A nanobody against a Corynebacterium thioredoxin family protein

This site on a thioredoxin family protein from Corynebacterium posed a problem of mixed chemistry. Small and medium nonpolar side chains lay across its strands and helices, among acids, serines and exposed backbone. A binder had to cover the greasy parts while leaving the polar groups with either water or new hydrogen-bond partners.

Target sequence: MKQVELMVRATCGSCERVAAQIAPVVEQCGAQLTLVDVDASPSLNAEFGDRVPVVVIDGEEFACWEVDNADLAEALSE

Starting nanobody sequence: EVQLVESGGGLVQAGGSLRLSCAASGFTVSSKIMTWYRQAPGKEREWVAAIMPGGWTVYADSVKGRFTISRDNSKNTVYLQMNSLKPEDTAVYYCNVAIYDDDDKPREYWGQGTQVTVSS

The predicted pose of the binder on its target:
Amino acid sequence: MKQVELMVRATCGSCERVAAQIAPVVEQCGAQLTLVDVDASPSLNAEFGDRVPVVVIDGEEFACWEVDNADLAEALSE
Amino acid sequence: EVQLVESGGGLVQAGGSLRLSCAASGFTVSSKIMTWYRQAPGKEREWVAAIMPGGWTVYADSVKGRFTISRDNSKNTVYLQMNSLKPEDTAVYYCNVAIYDDDDKPREYWGQGTQVTVSS
Repeated sequence: MKQVELMVRATCGSCERVAAQIAPVVEQCGAQLTLVDVDASPSLNAEFGDRVPVVVIDGEEFACWEVDNADLAEALSE
Repeated sequence: EVQLVESGGGLVQAGGSLRLSCAASGFTVSSKIMTWYRQAPGKEREWVAAIMPGGWTVYADSVKGRFTISRDNSKNTVYLQMNSLKPEDTAVYYCNVAIYDDDDKPREYWGQGTQVTVSS
């Protein structure tokens, strides 16, 4: 089962939009979704803080800011 | 010690409502992402809803418009109001938090779960 992490900040409108956008695709593909607050971790803030939202699949960055749902579904099917 | 205790589950007829509670201790719910998951027998755990420290919320498509996640900071408690319940909502519901320790490593905490059964 693939693990999808969405890196977010508490005050991020695009994070809310992207979370709502990808949740159904992650669910349909049988993957697990986790939201991760980058401000809870100095290392996450350093790596992702300027680029949220970031989609990470099995520890590998897939996309930032915008996500194509068809590309996401294809990646989760591999 | 971090603890999450879910309550409010039960047996309800289709179309009915329930409110689940997740009482938290050992941390402040308003400062963390709080998440509800559910797991039906023989199925994978399914993400349901999350509420952010900034207050914005996000829902799985299957529950959008029917479920509402909220919190009461004075009681350190997160709620899931479930309306228009369907048999497919039958599951054990879990609340979840991830907390980073001094080594910048996440530790996930789960409650024991509360059973929701929706009869047709």

All structures and binding outcomes here were computed predictions, not measurements. Numbering runs sequentially along each chain and follows no antibody scheme.

In the starting model, the binder's CDR1 residue I33 lay against target L35, V36 and D37. In CDR2, W56 nestled among target V8, C15, E16 and A19 and hydrogen-bonded to the backbone of A10. In CDR3, Y100 rested on target A40, S41 and L44, while D104 hydrogen-bonded to target S41 and S43. Framework residues joined in, including W47 against target A23 and L33. This design was the first baseline, meaning the best so far, from which a mutant was made and against which it was judged.

With I33L+M52Y+W56Y, binding would probably have been severely compromised. The original residues had covered the target's L35 to D37 stretch and the surface around C15, but the mutant could not be placed reliably on the target. With three changes at once, none could be singled out, and all were dropped.

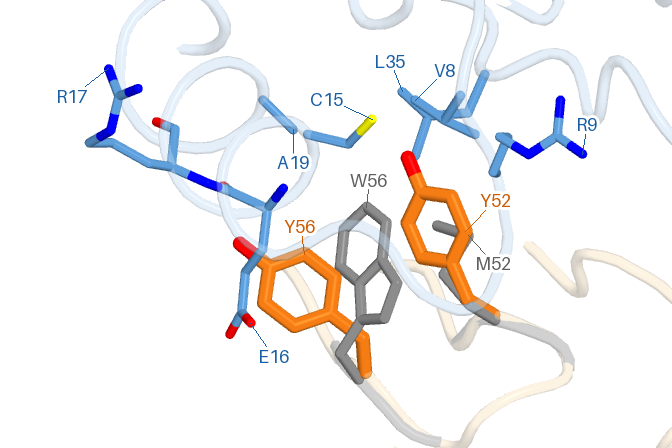
W56Y and M52Y laid onto the earlier design's pose near target V8, C15, E16 and L35, with old side chains gray, new ones orange and target residues blue. Throughout, dashed lines are the polar contacts of just the one model drawn; the description keeps to bonds found in a majority of the models.

Y100F yielded a binder predicted to grip less firmly than the baseline. The phenyl ring still met target A40, S41 and L44, while elsewhere the backbone of binder R45 lost its hydrogen bond to target Q32. The local contacts did not explain the cost of removing the hydroxyl. Tyrosine stayed.

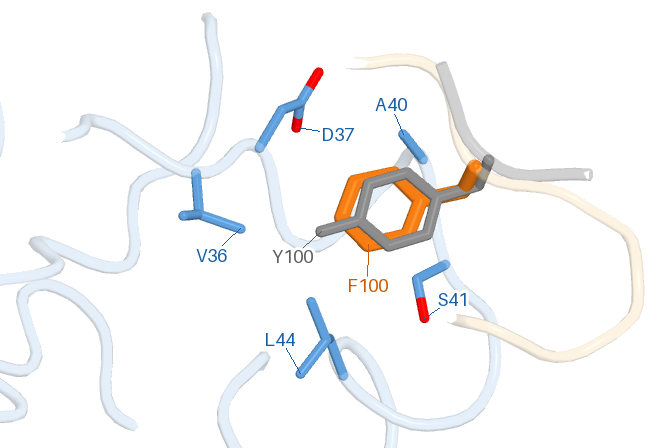
Y100F beside target V36, A40, S41 and L44.

For I99L, predicted affinity was similar to the baseline's. Neither isomer made a steady target contact from this CDR3 position, which probably explained the indifference. The change was not kept.

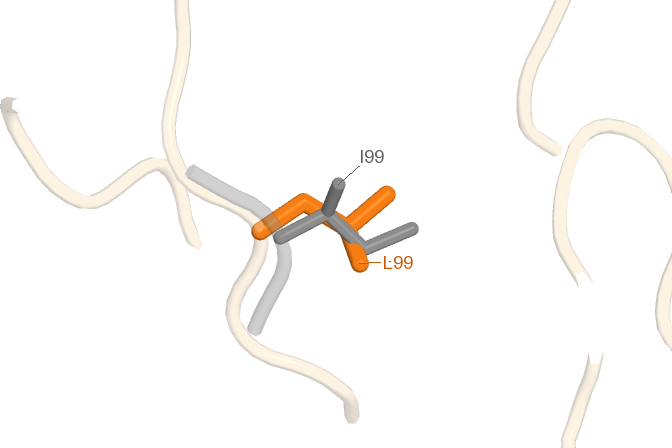
I99L, with no target residue close enough to be drawn.

With M52D+V58Y+D104Y, binding was expected to suffer greatly. Binder M52 had touched target L35, V58 had touched target A19, and D104 had bonded to the two target serines. No dependable pose emerged for the mutant. A charge beside leucine, added bulk beside alanine and the loss of a carboxylate were all plausible causes, and the baseline stood.

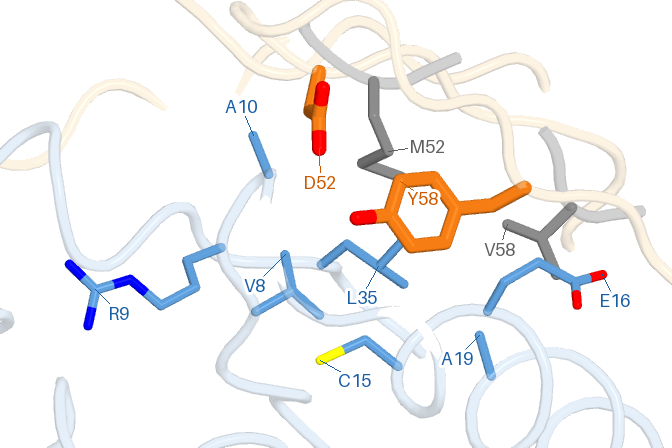
V58Y and M52D near target V8, A10, A19 and L35.

Y59I gave a binder modelled to hold about as firmly as the baseline. This CDR2 tyrosine had only grazed target A23, and isoleucine made no lasting contact, so there was apparently little to lose. Tyrosine was retained.

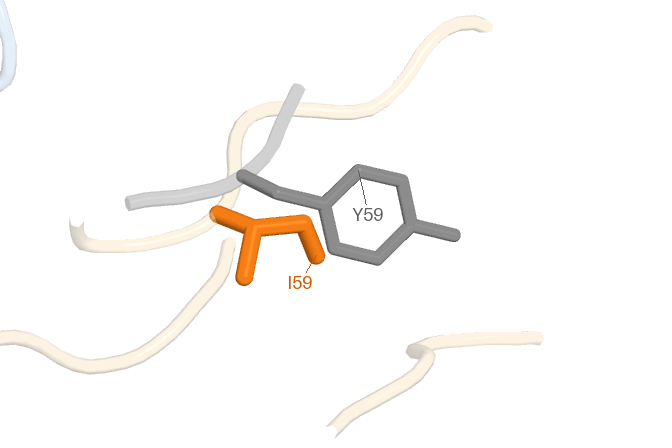
Y59I, with no target residue near enough to appear.

The computed affinity of A50F was higher than the baseline's. Alanine in CDR2 had scarcely reached target L35, whereas phenylalanine lay along L33, T34 and L35 of that strand. The ring probably filled unused space and buried nonpolar surface. A close approach between two acids, binder E46 and target E27, also disappeared. This mutant became the baseline.

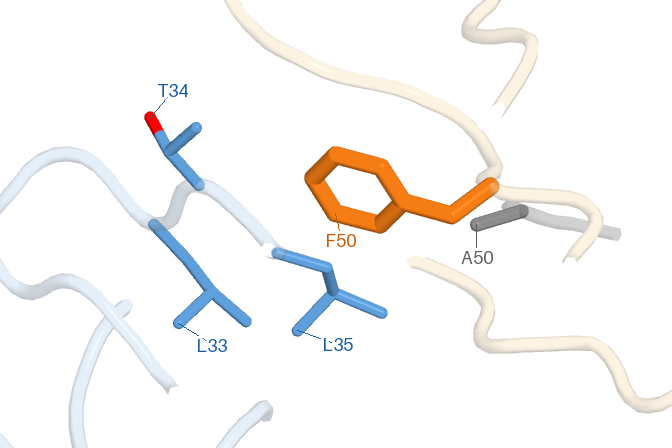
A50F against target L33, T34 and L35.

With M52V added, predicted binding improved greatly. Methionine had leaned on target L35, while valine sat against target A10. Binder G54 gained a backbone-to-backbone hydrogen bond with that same A10, and binder W47 gained contact with target Q32. With F50 already covering the leucine, a shorter, branched side chain may have let CDR2 settle closer to the target loop. The baseline now carried A50F+M52V.

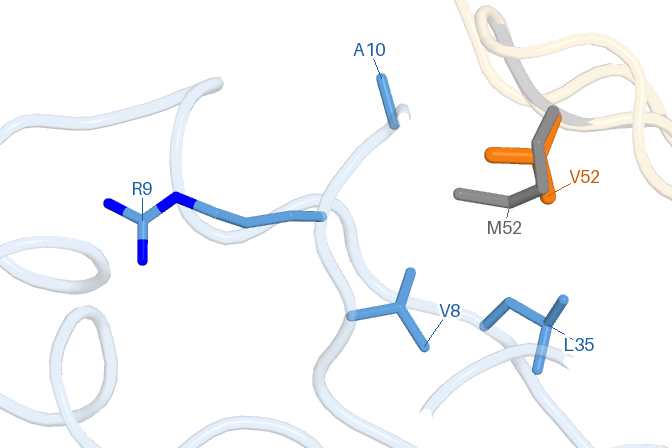
M52V near target V8, R9, A10 and L35.

F50A+V52M+D103S produced a binder with a far weaker predicted grip than the baseline. Position 50 again hardly reached target L35, methionine returned to that leucine, and the bond from binder G54 to target A10 vanished. Binder S103 merely brushed target S41, where aspartate had made no steady contact. Undoing both earlier gains was the likely cause, although D103S was not isolated. The mutant was discarded.

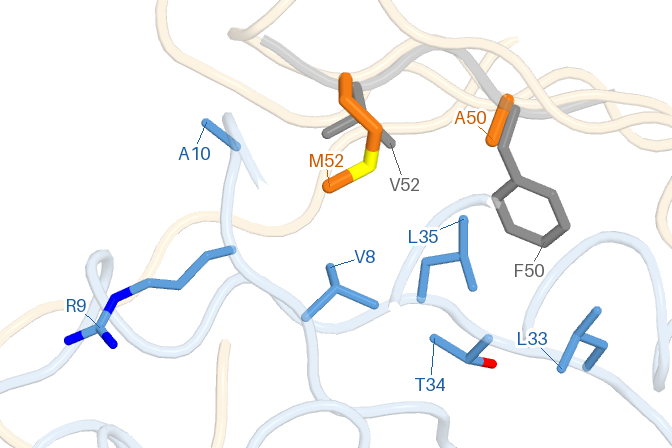
V52M and F50A near target A10, L33, T34 and L35.

For Y100D, predicted affinity fell far below the baseline's. Aspartate kept contact with target A40 and S41 but no longer reached L44. Binder P106 met that leucine instead, and binder D104 gained backbone hydrogen bonds to the target serines, yet these evidently did not compensate. A small charged group seemed a poor substitute for a ring over this partly nonpolar patch, and the change was dropped.

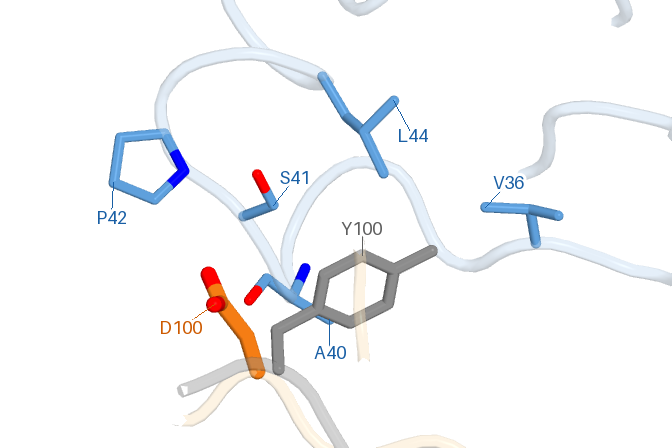
Y100D beside target A40, S41, P42 and L44.

With F50Y, binding would probably have been compromised. Tyrosine still lay on target T34 and L35, but exchanged packing on target L33 for a hydrogen bond to its backbone. Binder W47 lost target Q32, binder V52 lost target A10, and binder S62 lost a backbone hydrogen bond to target E27. Accommodating the hydroxyl may have shifted the interface at a cost greater than the new bond repaid. Phenylalanine stayed.

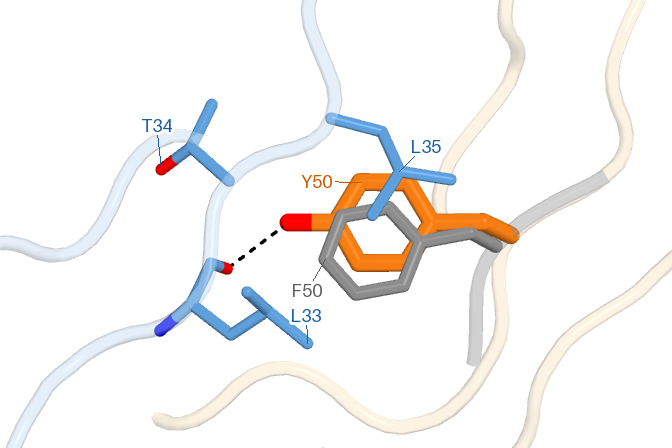
F50Y against target L33, T34 and L35.

W56D yielded a binder predicted to grip far less firmly than the baseline. Tryptophan had spanned target V8, C15, E16, A19 and L35 while bonding to the A10 backbone, and the mutant had no trustworthy pose. Aspartate presumably could not cover that surface, and would have brought negative charge near target E16. It was rejected.

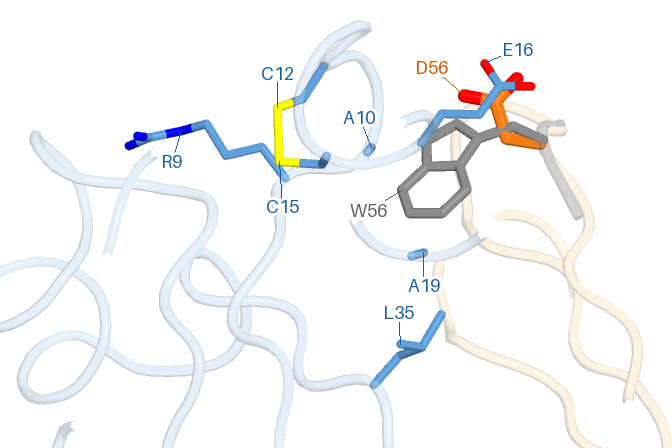
W56D laid onto the earlier design's pose near target A10, C15, E16 and A19.

The modelled affinity of I33V was lower than the baseline's. Valine, one carbon smaller, kept target L35 but lost V36 and D37. Binder V52, P53 and G54 all lost their contacts with target A10 as well, suggesting that isoleucine's reach helped seat the neighbouring CDR2. Isoleucine was retained.

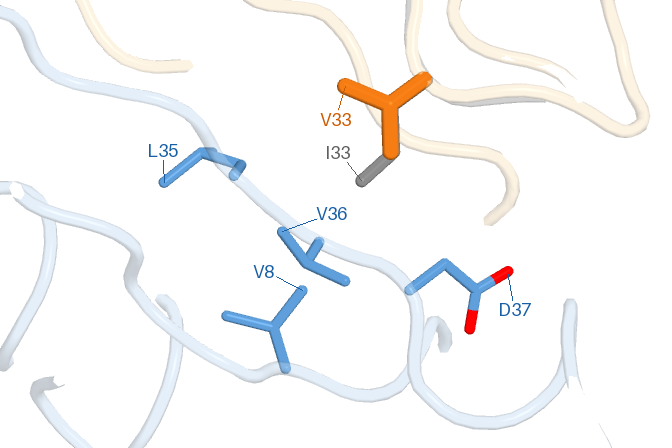
I33V beside target V8, L35, V36 and D37.

With P53S+Y100F+P106K, binding was predicted to improve. Binder P53 had rested on target A10, whereas serine only skimmed A10 and D37. Binder F100 added target V36 to the tyrosine's contacts, and K106 just reached target E5, where proline had had no steady partner. Binder D104 gained target P42, although the bond from G54 to target A10 was lost. No single change could be credited, and all three passed into the new baseline.

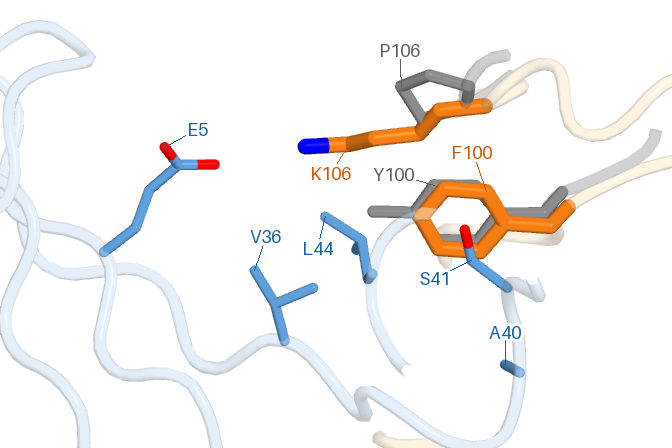
Y100F and P106K near target E5, V36, A40, S41 and L44.

The reversal F100Y gave a binder expected to hold about as firmly as this baseline. Tyrosine kept target A40, S41 and L44 and gave up V36. The preceding gain therefore seemed not to depend on phenylalanine, which had been unfavourable in the starting design. F100 remained in the baseline.

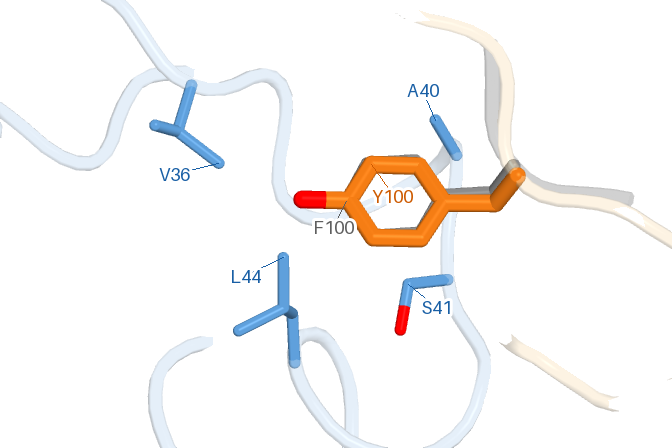
F100Y beside target V36, A40, S41 and L44.

For W56E, computed affinity was far lower than the baseline's. Without the tryptophan's broad packing and its bond to target A10, the complex could not be modelled with confidence. Glutamate is longer than aspartate, but probably shared its problems of negative charge and too little nonpolar surface. Tryptophan stayed.

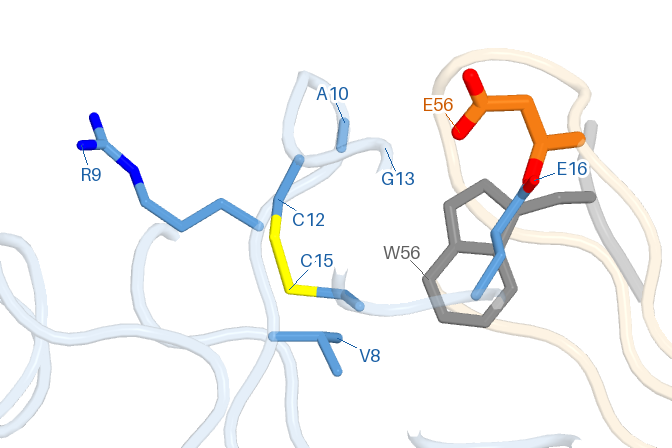
W56E near target V8, A10, C12, C15 and E16.

With S53N, binding would probably have been about unchanged. Where serine had made only glancing contacts, asparagine lay against target A10 and hydrogen-bonded to target D37. The new bond may simply have replaced comparable bonds to water. Serine was kept.

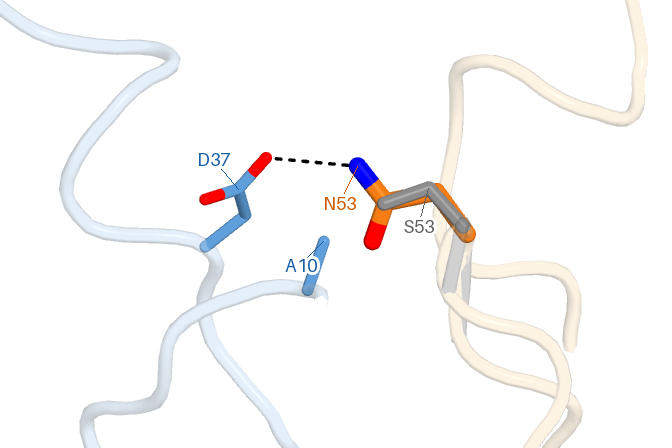
S53N beside target A10 and D37.

F50Y+G54T+W56F yielded a binder predicted to grip much less firmly than the baseline. Binder F50 had covered target L33 to L35, G54 had lightly touched target A10 and T11, and W56 had bonded to the A10 backbone. The mutant's placement was too uncertain to assign contacts. F50Y had already been unfavourable alone, threonine may have strained the loop, and phenylalanine lacked the indole's size and NH donor, but their shares could not be separated. None was kept.

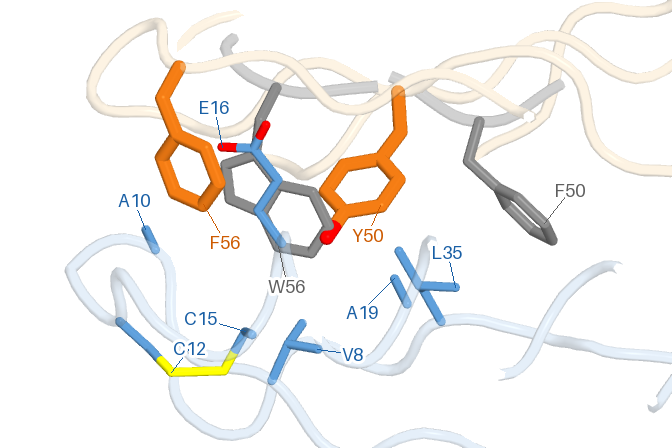
W56F and F50Y near target V8, A10, C15, E16 and L35.

The predicted affinity of F100K was far below the baseline's. The ring had covered target V36, A40, S41 and L44, while lysine only brushed the last three. Binder W47 and V52 also lost target Q32 and A10, respectively. Both charges had now fared badly here, which pointed to a need for a broad nonpolar face. The baseline stood.

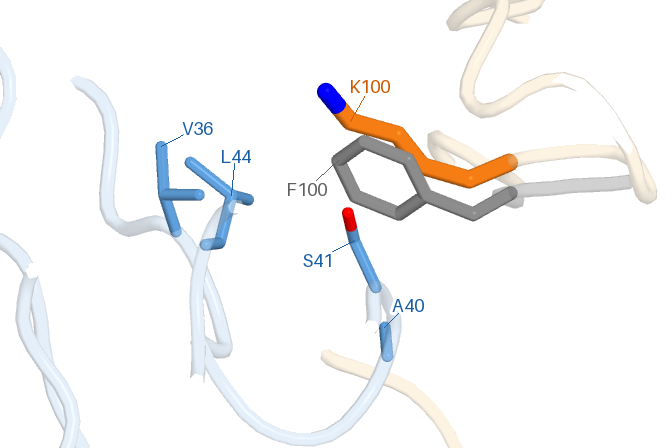
F100K beside target V36, A40, S41 and L44.

With V52A, binding was expected to weaken. Alanine hardly reached target A10, on which valine had rested, and binder W47 lost target Q32. The backbone bond from binder G54 to target A10 returned without rescuing the mutant. Valine was kept, apparently a better fit than either the longer methionine or the smaller alanine.

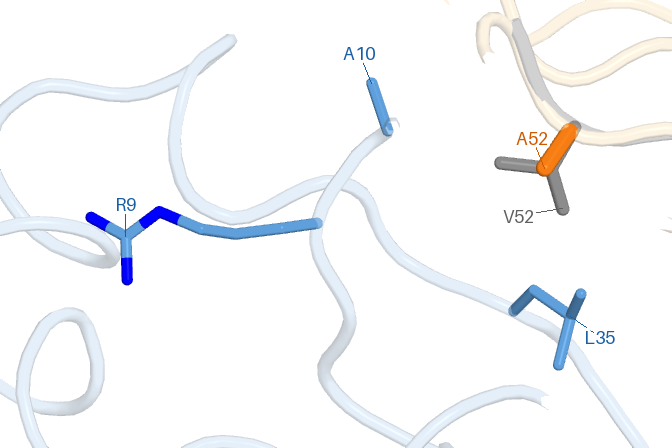
V52A near target R9, A10 and L35.

The best design overall was A50F+M52V+P53S+Y100F+P106K, with a confidently modelled interface and far better predicted binding than the start.

Final sequence: EVQLVESGGGLVQAGGSLRLSCAASGFTVSSKIMTWYRQAPGKEREWVAFIVSGGWTVYADSVKGRFTISRDNSKNTVYLQMNSLKPEDTAVYYCNVAIFDDDDKKREYWGQGTQVTVSS

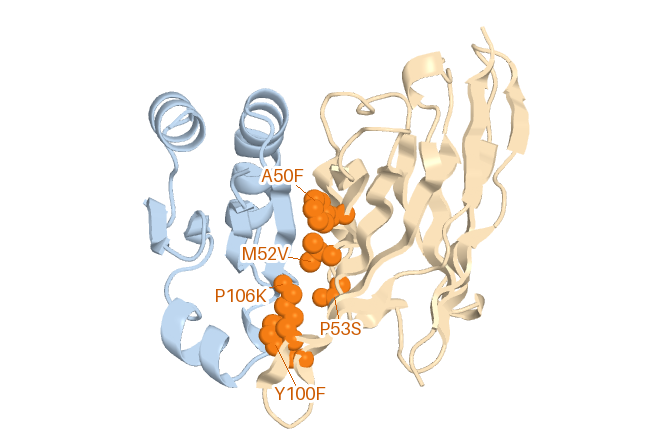
The whole final complex, with the target pale blue, the binder pale orange and the side chains that differ from the start as orange spheres.

Taken together, the predictions favoured a binder that laid aromatic rings on three patches of this target. Tryptophan at binder position 56 covered target V8, C15, E16, A19 and L35 and bonded to the A10 backbone. Phenylalanine at 50 covered the target's L33 to L35 strand, and phenylalanine or tyrosine at 100 covered target A40, S41 and L44. Branched aliphatic side chains completed the fit, with isoleucine at 33 over target L35 to D37 and valine at 52 against target A10. Binder D104 supplied hydrogen bonds to target S41 and S43, and framework W47 added packing, although neither was tested alone. Binder positions 53, 59 and 99 tolerated the substitutions tried.

The predictions argued against acids at binder position 56, either charge at 100, alanine or tyrosine at 50, a shorter side chain at 33, and methionine or alanine at 52. Close nonpolar fit was favoured overall, and an added hydrogen bond brought no assured gain, especially when packing was lost along with it.